Antibody recognition of a Roadblock/LAMTOR2 domain

A surface that mixes greasy side chains, charges and exposed backbone poses a chemical problem: a binder must cover the nonpolar parts without leaving buried polar groups unpartnered. The Roadblock/LAMTOR2 domain-containing protein from Methanomicrobiales presented such a surface to an antibody Fv, spread across helices, strands and loops. All structures here were modeled, and every binding effect is a prediction rather than a measurement.

Target sequence: MLKQILNKFLILHDVQAAIVIQENGEIIQSMKSGIMIKEELQEVIATIMLDSKKTAAQFGNASLSMVFVEFSDHFLILGPVMEEFYLVVIAKNTANIGQITYEMKKNQDAIVSLL

Starting Fv: VH: QVQLQESGAELVRPGASVKLSCKASGYDIAGYEVNWVKQRPGQGLEWIGNIFALWGTTNYNQKFKDKATLTVDKSSNTAYIQLSSPTSEDSAVYYCTRNYRKIQYWGQGTTLTVSA VL: DIQLTQSPALMSASPGEKVTMTCSASSSDVILYWYQQKPRSSPKPWIYLASNLVSGVPARFSGSGSGTSYSLTISSMEAEDAATYYCQQLLERPHTFGGGTKLELK

Modelled complex:
């Protein structure tokens, strides 16, 4: 069932991967199309999320919502689905970010119910 | 251990706004979604909506979007549902719930009675 | 909205009888939960993800189904199983419930 929900991201224009990952770096489920992802992605995501949480803490009680990393030709979009679990979407920079983030929020509680 | 403790029974007059609480213990309420469910006497269950403070999102069943307001107070670890302009149709038991690792937790329910 | 239709609305069973009730969904492959509710009590989670028993639920209960058709089965009715059973889908908002099946002891 989690694969089917993640596939909803892969049918969006220029989305190349959707991944549910645990804070400790463990990949729970990955769906990919036409992209090679190195094993180090887990550690990179964990580092990004840790530093982003530290950044949010500088603003008092602010909670981390989403992290966007733009490359020259890709986006990495990370958002928490619940404590200890993150949803990661990788897309070309021509993708519709608004559509992607809408789908991330729309499917959040379905993903939570499956974890 | 995870628990959801709801506030006690309420009796209100029509039109008097009311706020029901759901206190979480054993976890940080802001990290998980809180769902609210309504059950009128002798009737079935209706999903009112949910709130996920981590994303700053609140989602309502269209039926309740002008009736219910969901909030979370992180400092007291408590979720709230506020009902505007209550009528007899709002007399019901209100439950708060949440999922964690496929385990669903329910509060004990709060009975709201709106006097005629 | 995804509609859940439970059937039958009301049924009776004698002790020892096999009981089967159904929940039909208007969309395929929903995330399905079942609840047991007794009078003056809160709903109790009973079966999660269509087929997995919640801790403490007697082994005589089982859940099955996929696509648009789901069922809850009691292999041998006991008096304490008399209750109303609800299904709920968590795939899409609103997270709709079925109308319930009231199971009475015959």

HC and LC denote the antibody's heavy and light chains, each numbered sequentially. Every candidate was made from, and compared with, the best design up to that point, called the working design.

Predicted affinity for the target after HC N50→S/W55→L was greatly reduced. In CDR-H2, N50 had hydrogen-bonded to target D109, while W55 lay against target M66, G79, P80, M104, K105 and Q108 and hydrogen-bonded to the P80 backbone. Leucine has neither the breadth nor the donor of an indole, and serine is shorter than asparagine. Either loss could have mattered, but the candidate gave no reliable complex to inspect.

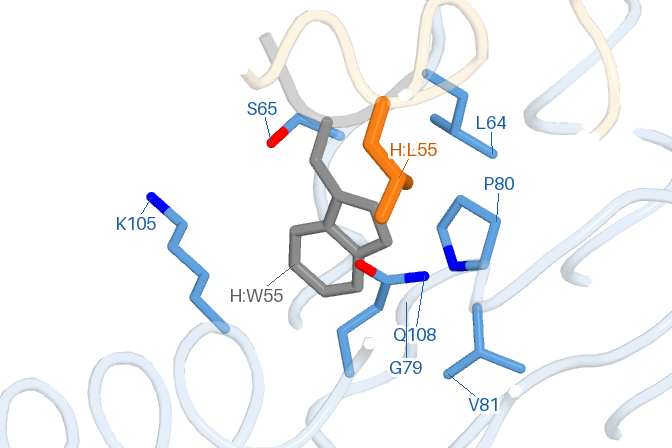
HC W55→L near target P80, K105 and Q108, with the old side chain gray, the new one orange and target residues blue. Only one of the repeated predictions is pictured each time, with dashes for its possible hydrogen bonds; only those that persist from model to model count as bonds in the text.

HC G31→L/LC R93→T was predicted to weaken binding severely. G31, in CDR-H1, had shared a backbone hydrogen bond with target E83. R93, in CDR-L3, had formed a salt bridge with target D109, bonded to the K105 backbone and touched K106. Threonine lacks the charge and reach for this, a plausible cause, although the pose was too uncertain to separate the two changes.

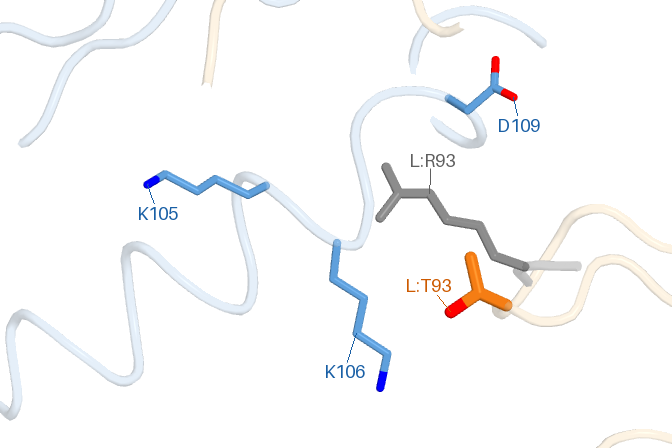
LC R93→T near target K105, K106 and D109.

Computed affinity following HC Y32→H turned out higher. The CDR-H1 tyrosine had simply rested against target E83. Histidine kept that contact and added a hydrogen bond, suggesting that its ring placed a donor better for this acidic residue. Although LC R93 lost contact with target K106, the candidate became the working design.

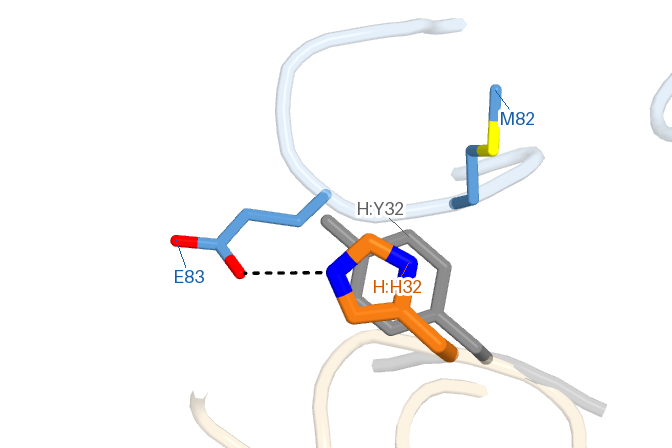
HC Y32→H beside target M82 and E83.

HC Y100→H/LC L49→M weakened modeled binding. Y100, in CDR-H3, had covered target M82, which the smaller, more polar histidine only grazed. The CDR-L2 methionine made firmer contact with target L114 than leucine had. Poorer cover of M82 may have outweighed that gain, though contacts also shifted around HC F52 and A53.

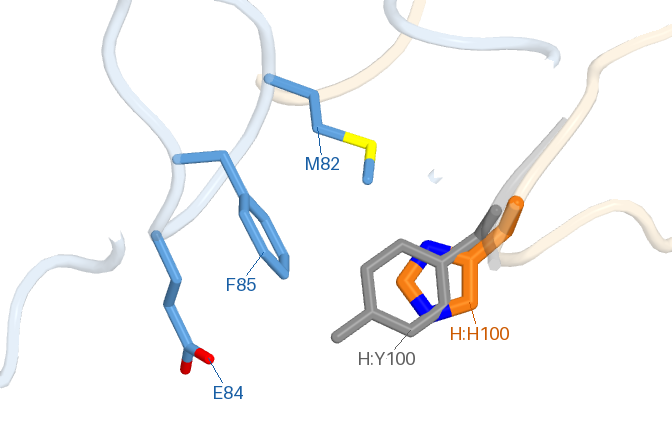
HC Y100→H near target M82, E84 and F85.

Predicted affinity after LC D29→K/R93→Y fell sharply, and the Fv found no dependable placement. D29, in CDR-L1, had only brushed target M1, whereas R93 had engaged target D109 and the K105 backbone. Tyrosine, like threonine before it, could not form the salt bridge. Suspicion again fell on losing the arginine, without excluding the added lysine.

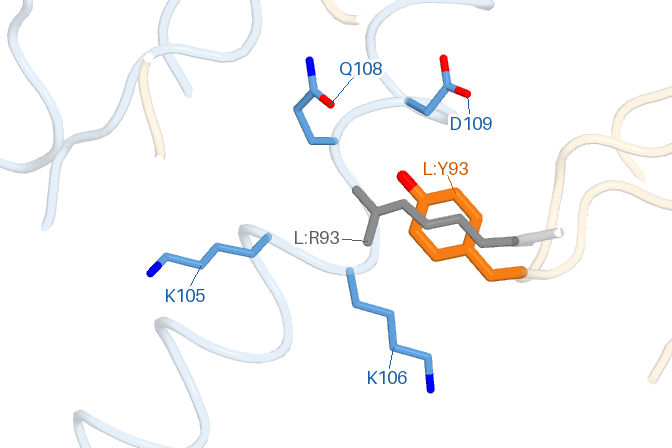
LC R93→Y near target K105, K106, Q108 and D109.

HC N50→Q/K102→V was expected to weaken binding greatly. N50 had bonded to target D109, and K102, in CDR-H3, had lain along target L115. The longer glutamine may have misplaced the amide, or the branched valine may have strained its loop. No trustworthy pose emerged to decide between them.

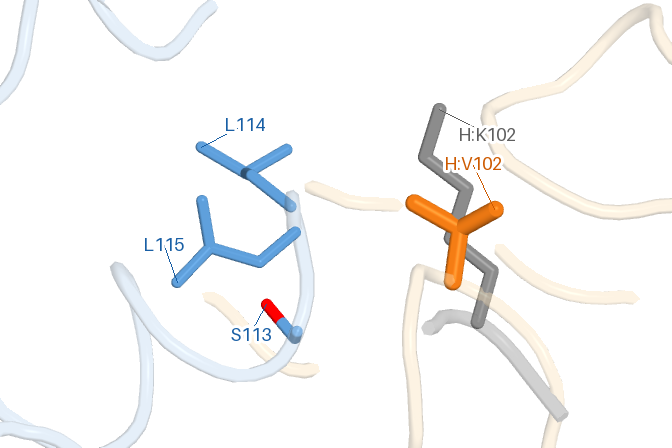
HC K102→V near target S113, L114 and L115.

Modeled affinity following LC L49→V was essentially unchanged. Leucine had skimmed target S113 and L114, and valine settled against L114. Hydrogen bonds appeared from HC W55 to target Q108 and from LC Y33 to the target S113 backbone, while one from HC A53 to target S63 disappeared. These shifts brought no clear benefit, and the change was not kept.

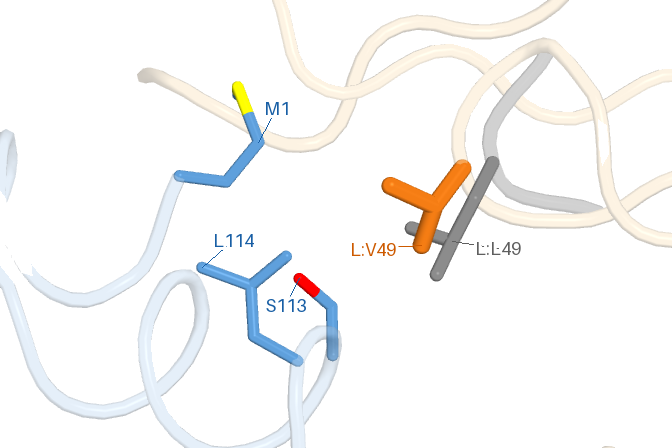
LC L49→V near target M1, S113 and L114.

HC R101→K/LC L91→I had little effect on predicted binding. Lysine preserved the CDR-H3 charge and, like arginine, only lightly touched target F85 and L115. The CDR-L3 isoleucine closed on target I5, but HC L54 lost contact with target P80 and M82, and HC W55 with target M66. Gains and losses may have canceled, and the working design stood.

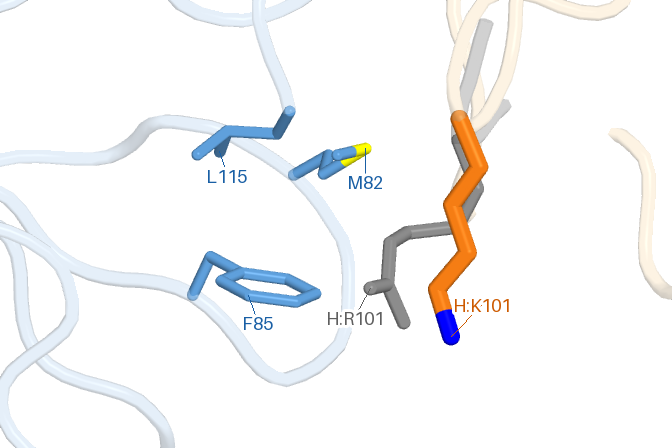
HC R101→K near target M82, F85 and L115.

Computed affinity for the target after HC E33→L/K102→G improved. E33, in CDR-H1, had held a negative charge close to target D109. Leucine removed that clash of charges and fitted against target Q108 and D109. Glycine gave up most of the lysine's contact with target L115, while HC F52 shifted onto target P80, V81 and M82. Relief of repulsion was a likely explanation, though neither change was tested alone. Both were carried forward.

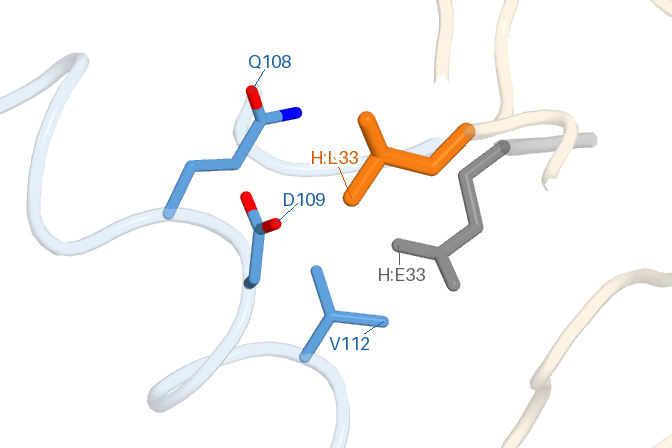
HC E33→L beside target Q108, D109 and V112.

HC G31→L/L54→S was predicted to strengthen binding. L31 preserved the backbone bond to target E83 and added side-chain contact with target P80 and E83. In CDR-H2, S54 gave up leucine's contact with P80, kept the backbone bond to target S65 and gained a hydrogen bond to the target L64 backbone. HC D28 also bonded to target S63. The pair seemed to divide the labor, one covering proline and the other satisfying backbone, and it entered the working design. Leucine at HC 31 was therefore tolerable here, which pointed further toward LC R93→T as the cause of the earlier loss.

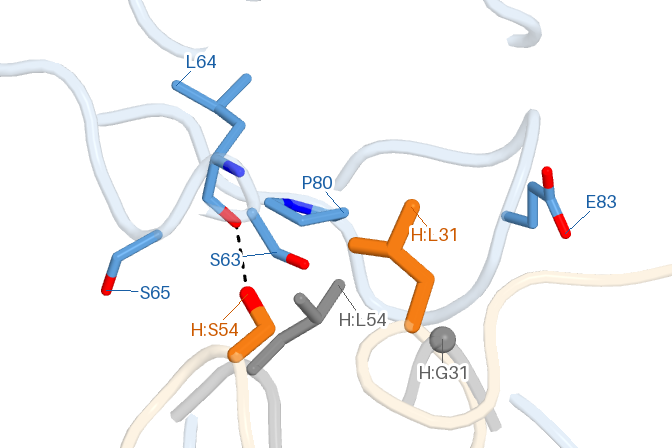
HC G31→L/L54→S near target S63, L64, S65, P80 and E83.

Predicted affinity following HC N50→H/S54→M turned out lower. Histidine touched target D109 without the asparagine's hydrogen bond. Methionine leaned on target L64 and P80 but lost the bonds to L64 and S65, and HC L31 no longer reached P80. Both positions had exchanged directional bonds for simple contact, apparently a poor trade.

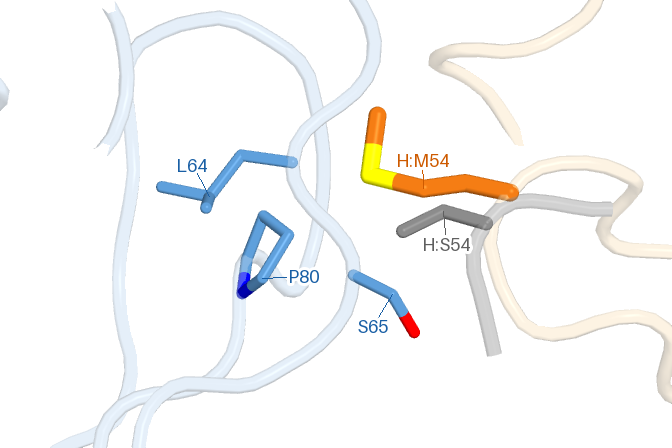
HC S54→M near target L64, S65 and P80.

HC F52→N/Y100→K greatly weakened modeled binding. F52, in CDR-H2, had spanned target P80, V81 and Q108; asparagine hydrogen-bonded to Q108 but left the nonpolar pair. Y100 had covered target M82 and by now also bonded to E84, whereas lysine merely grazed target L115. Removing both rings probably stripped too much cover from the strand, and polar contacts with target S63 and L64 were lost as well.

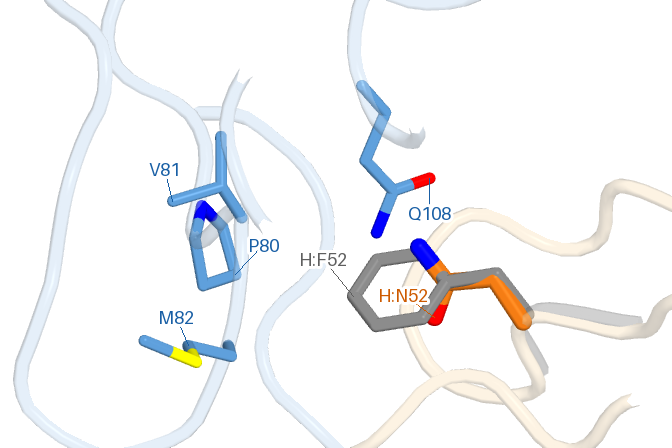
HC F52→N near target P80, V81, M82 and Q108.

Computed affinity after LC D29→S was reduced. Aspartate had only just reached target M1, and serine made no lasting contact. Elsewhere, HC D28 lost its bond to target S63 and HC N99 met target V112. These contacts did not readily explain the decline.

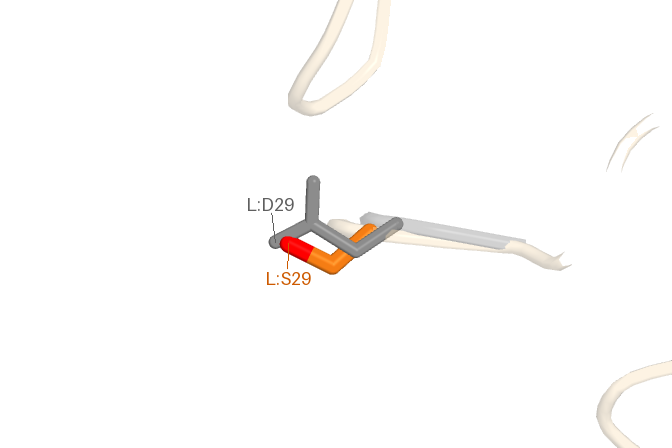
LC D29→S, with no target residue close enough to be drawn.

HC S54→R/Y100→S was predicted to weaken binding. Arginine still bonded to the target L64 backbone and touched P80, but lost the S65 bond, while HC L31 lost P80. Serine at HC 100 remained against target M82 without reaching E84. The backbone bond between HC G102 and target L115 also vanished. Crowding at one position and insufficient reach at the other could both have contributed.

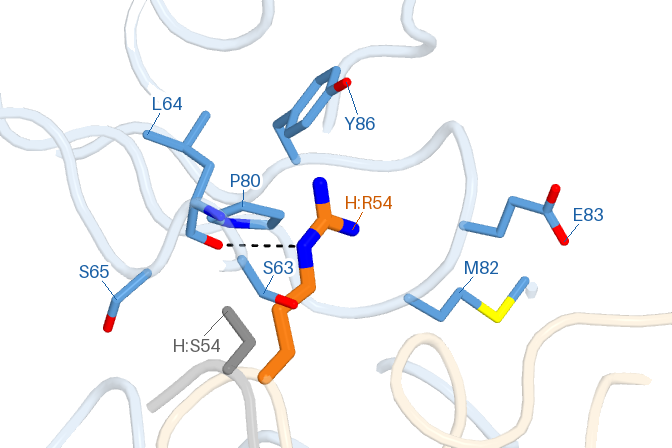
HC S54→R near target L64, S65 and P80.

Modeled affinity following HC L33→Y turned out lower. Leucine had fitted against target Q108, D109 and V112. Tyrosine gained a hydrogen bond to Q108 but lost V112, and HC G102 lost its backbone bond to target L115. The larger ring may have suited this helix less well, at a cost the new bond did not repay.

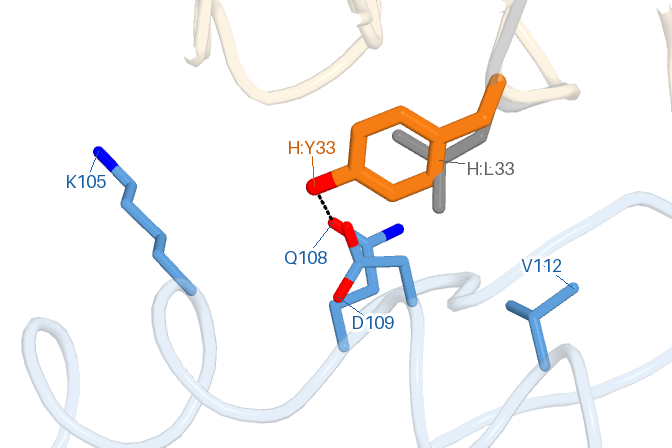
HC L33→Y beside target K105, Q108, D109 and V112.

The best design overall carried HC G31→L/Y32→H/E33→L/L54→S/K102→G with LC unchanged. It was predicted to bind far better than the starting Fv, through a confidently modeled interface.

Final Fv: VH: QVQLQESGAELVRPGASVKLSCKASGYDIALHLVNWVKQRPGQGLEWIGNIFASWGTTNYNQKFKDKATLTVDKSSNTAYIQLSSPTSEDSAVYYCTRNYRGIQYWGQGTTLTVSA VL: DIQLTQSPALMSASPGEKVTMTCSASSSDVILYWYQQKPRSSPKPWIYLASNLVSGVPARFSGSGSGTSYSLTISSMEAEDAATYYCQQLLERPHTFGGGTKLELK

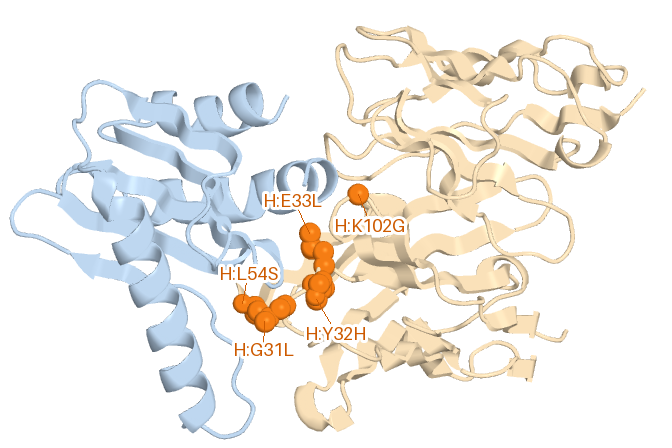
The whole final complex, with the target pale blue, the Fv pale orange and side chains that differ from the start as orange spheres.

The predictions favored surrounding target D109 with hydrogen-bond partners and a positive charge, supplied by HC N50, LC H95 and LC R93, with a compact nonpolar residue at HC 33. They favored aromatic cover from HC F52, W55 and Y100 over the target strand from G79 to M82, aided by HC L31. At the polar edge, they favored histidine at HC 32 for target E83 and a small serine at HC 54 for the target L64 and S65 backbone. Near target L115, glycine at HC 102 sufficed for a backbone bond.

The choices to avoid, by the same predictions, were an acid or a bulky ring at HC 33, long side chains at HC 54, serine in place of LC D29, and loss of the aromatic cover, HC N50 or LC R93. Only the preferences for HC H32, for HC L33 over tyrosine and for LC D29 came from isolated changes; the rest were inferred from paired changes and modeled contacts.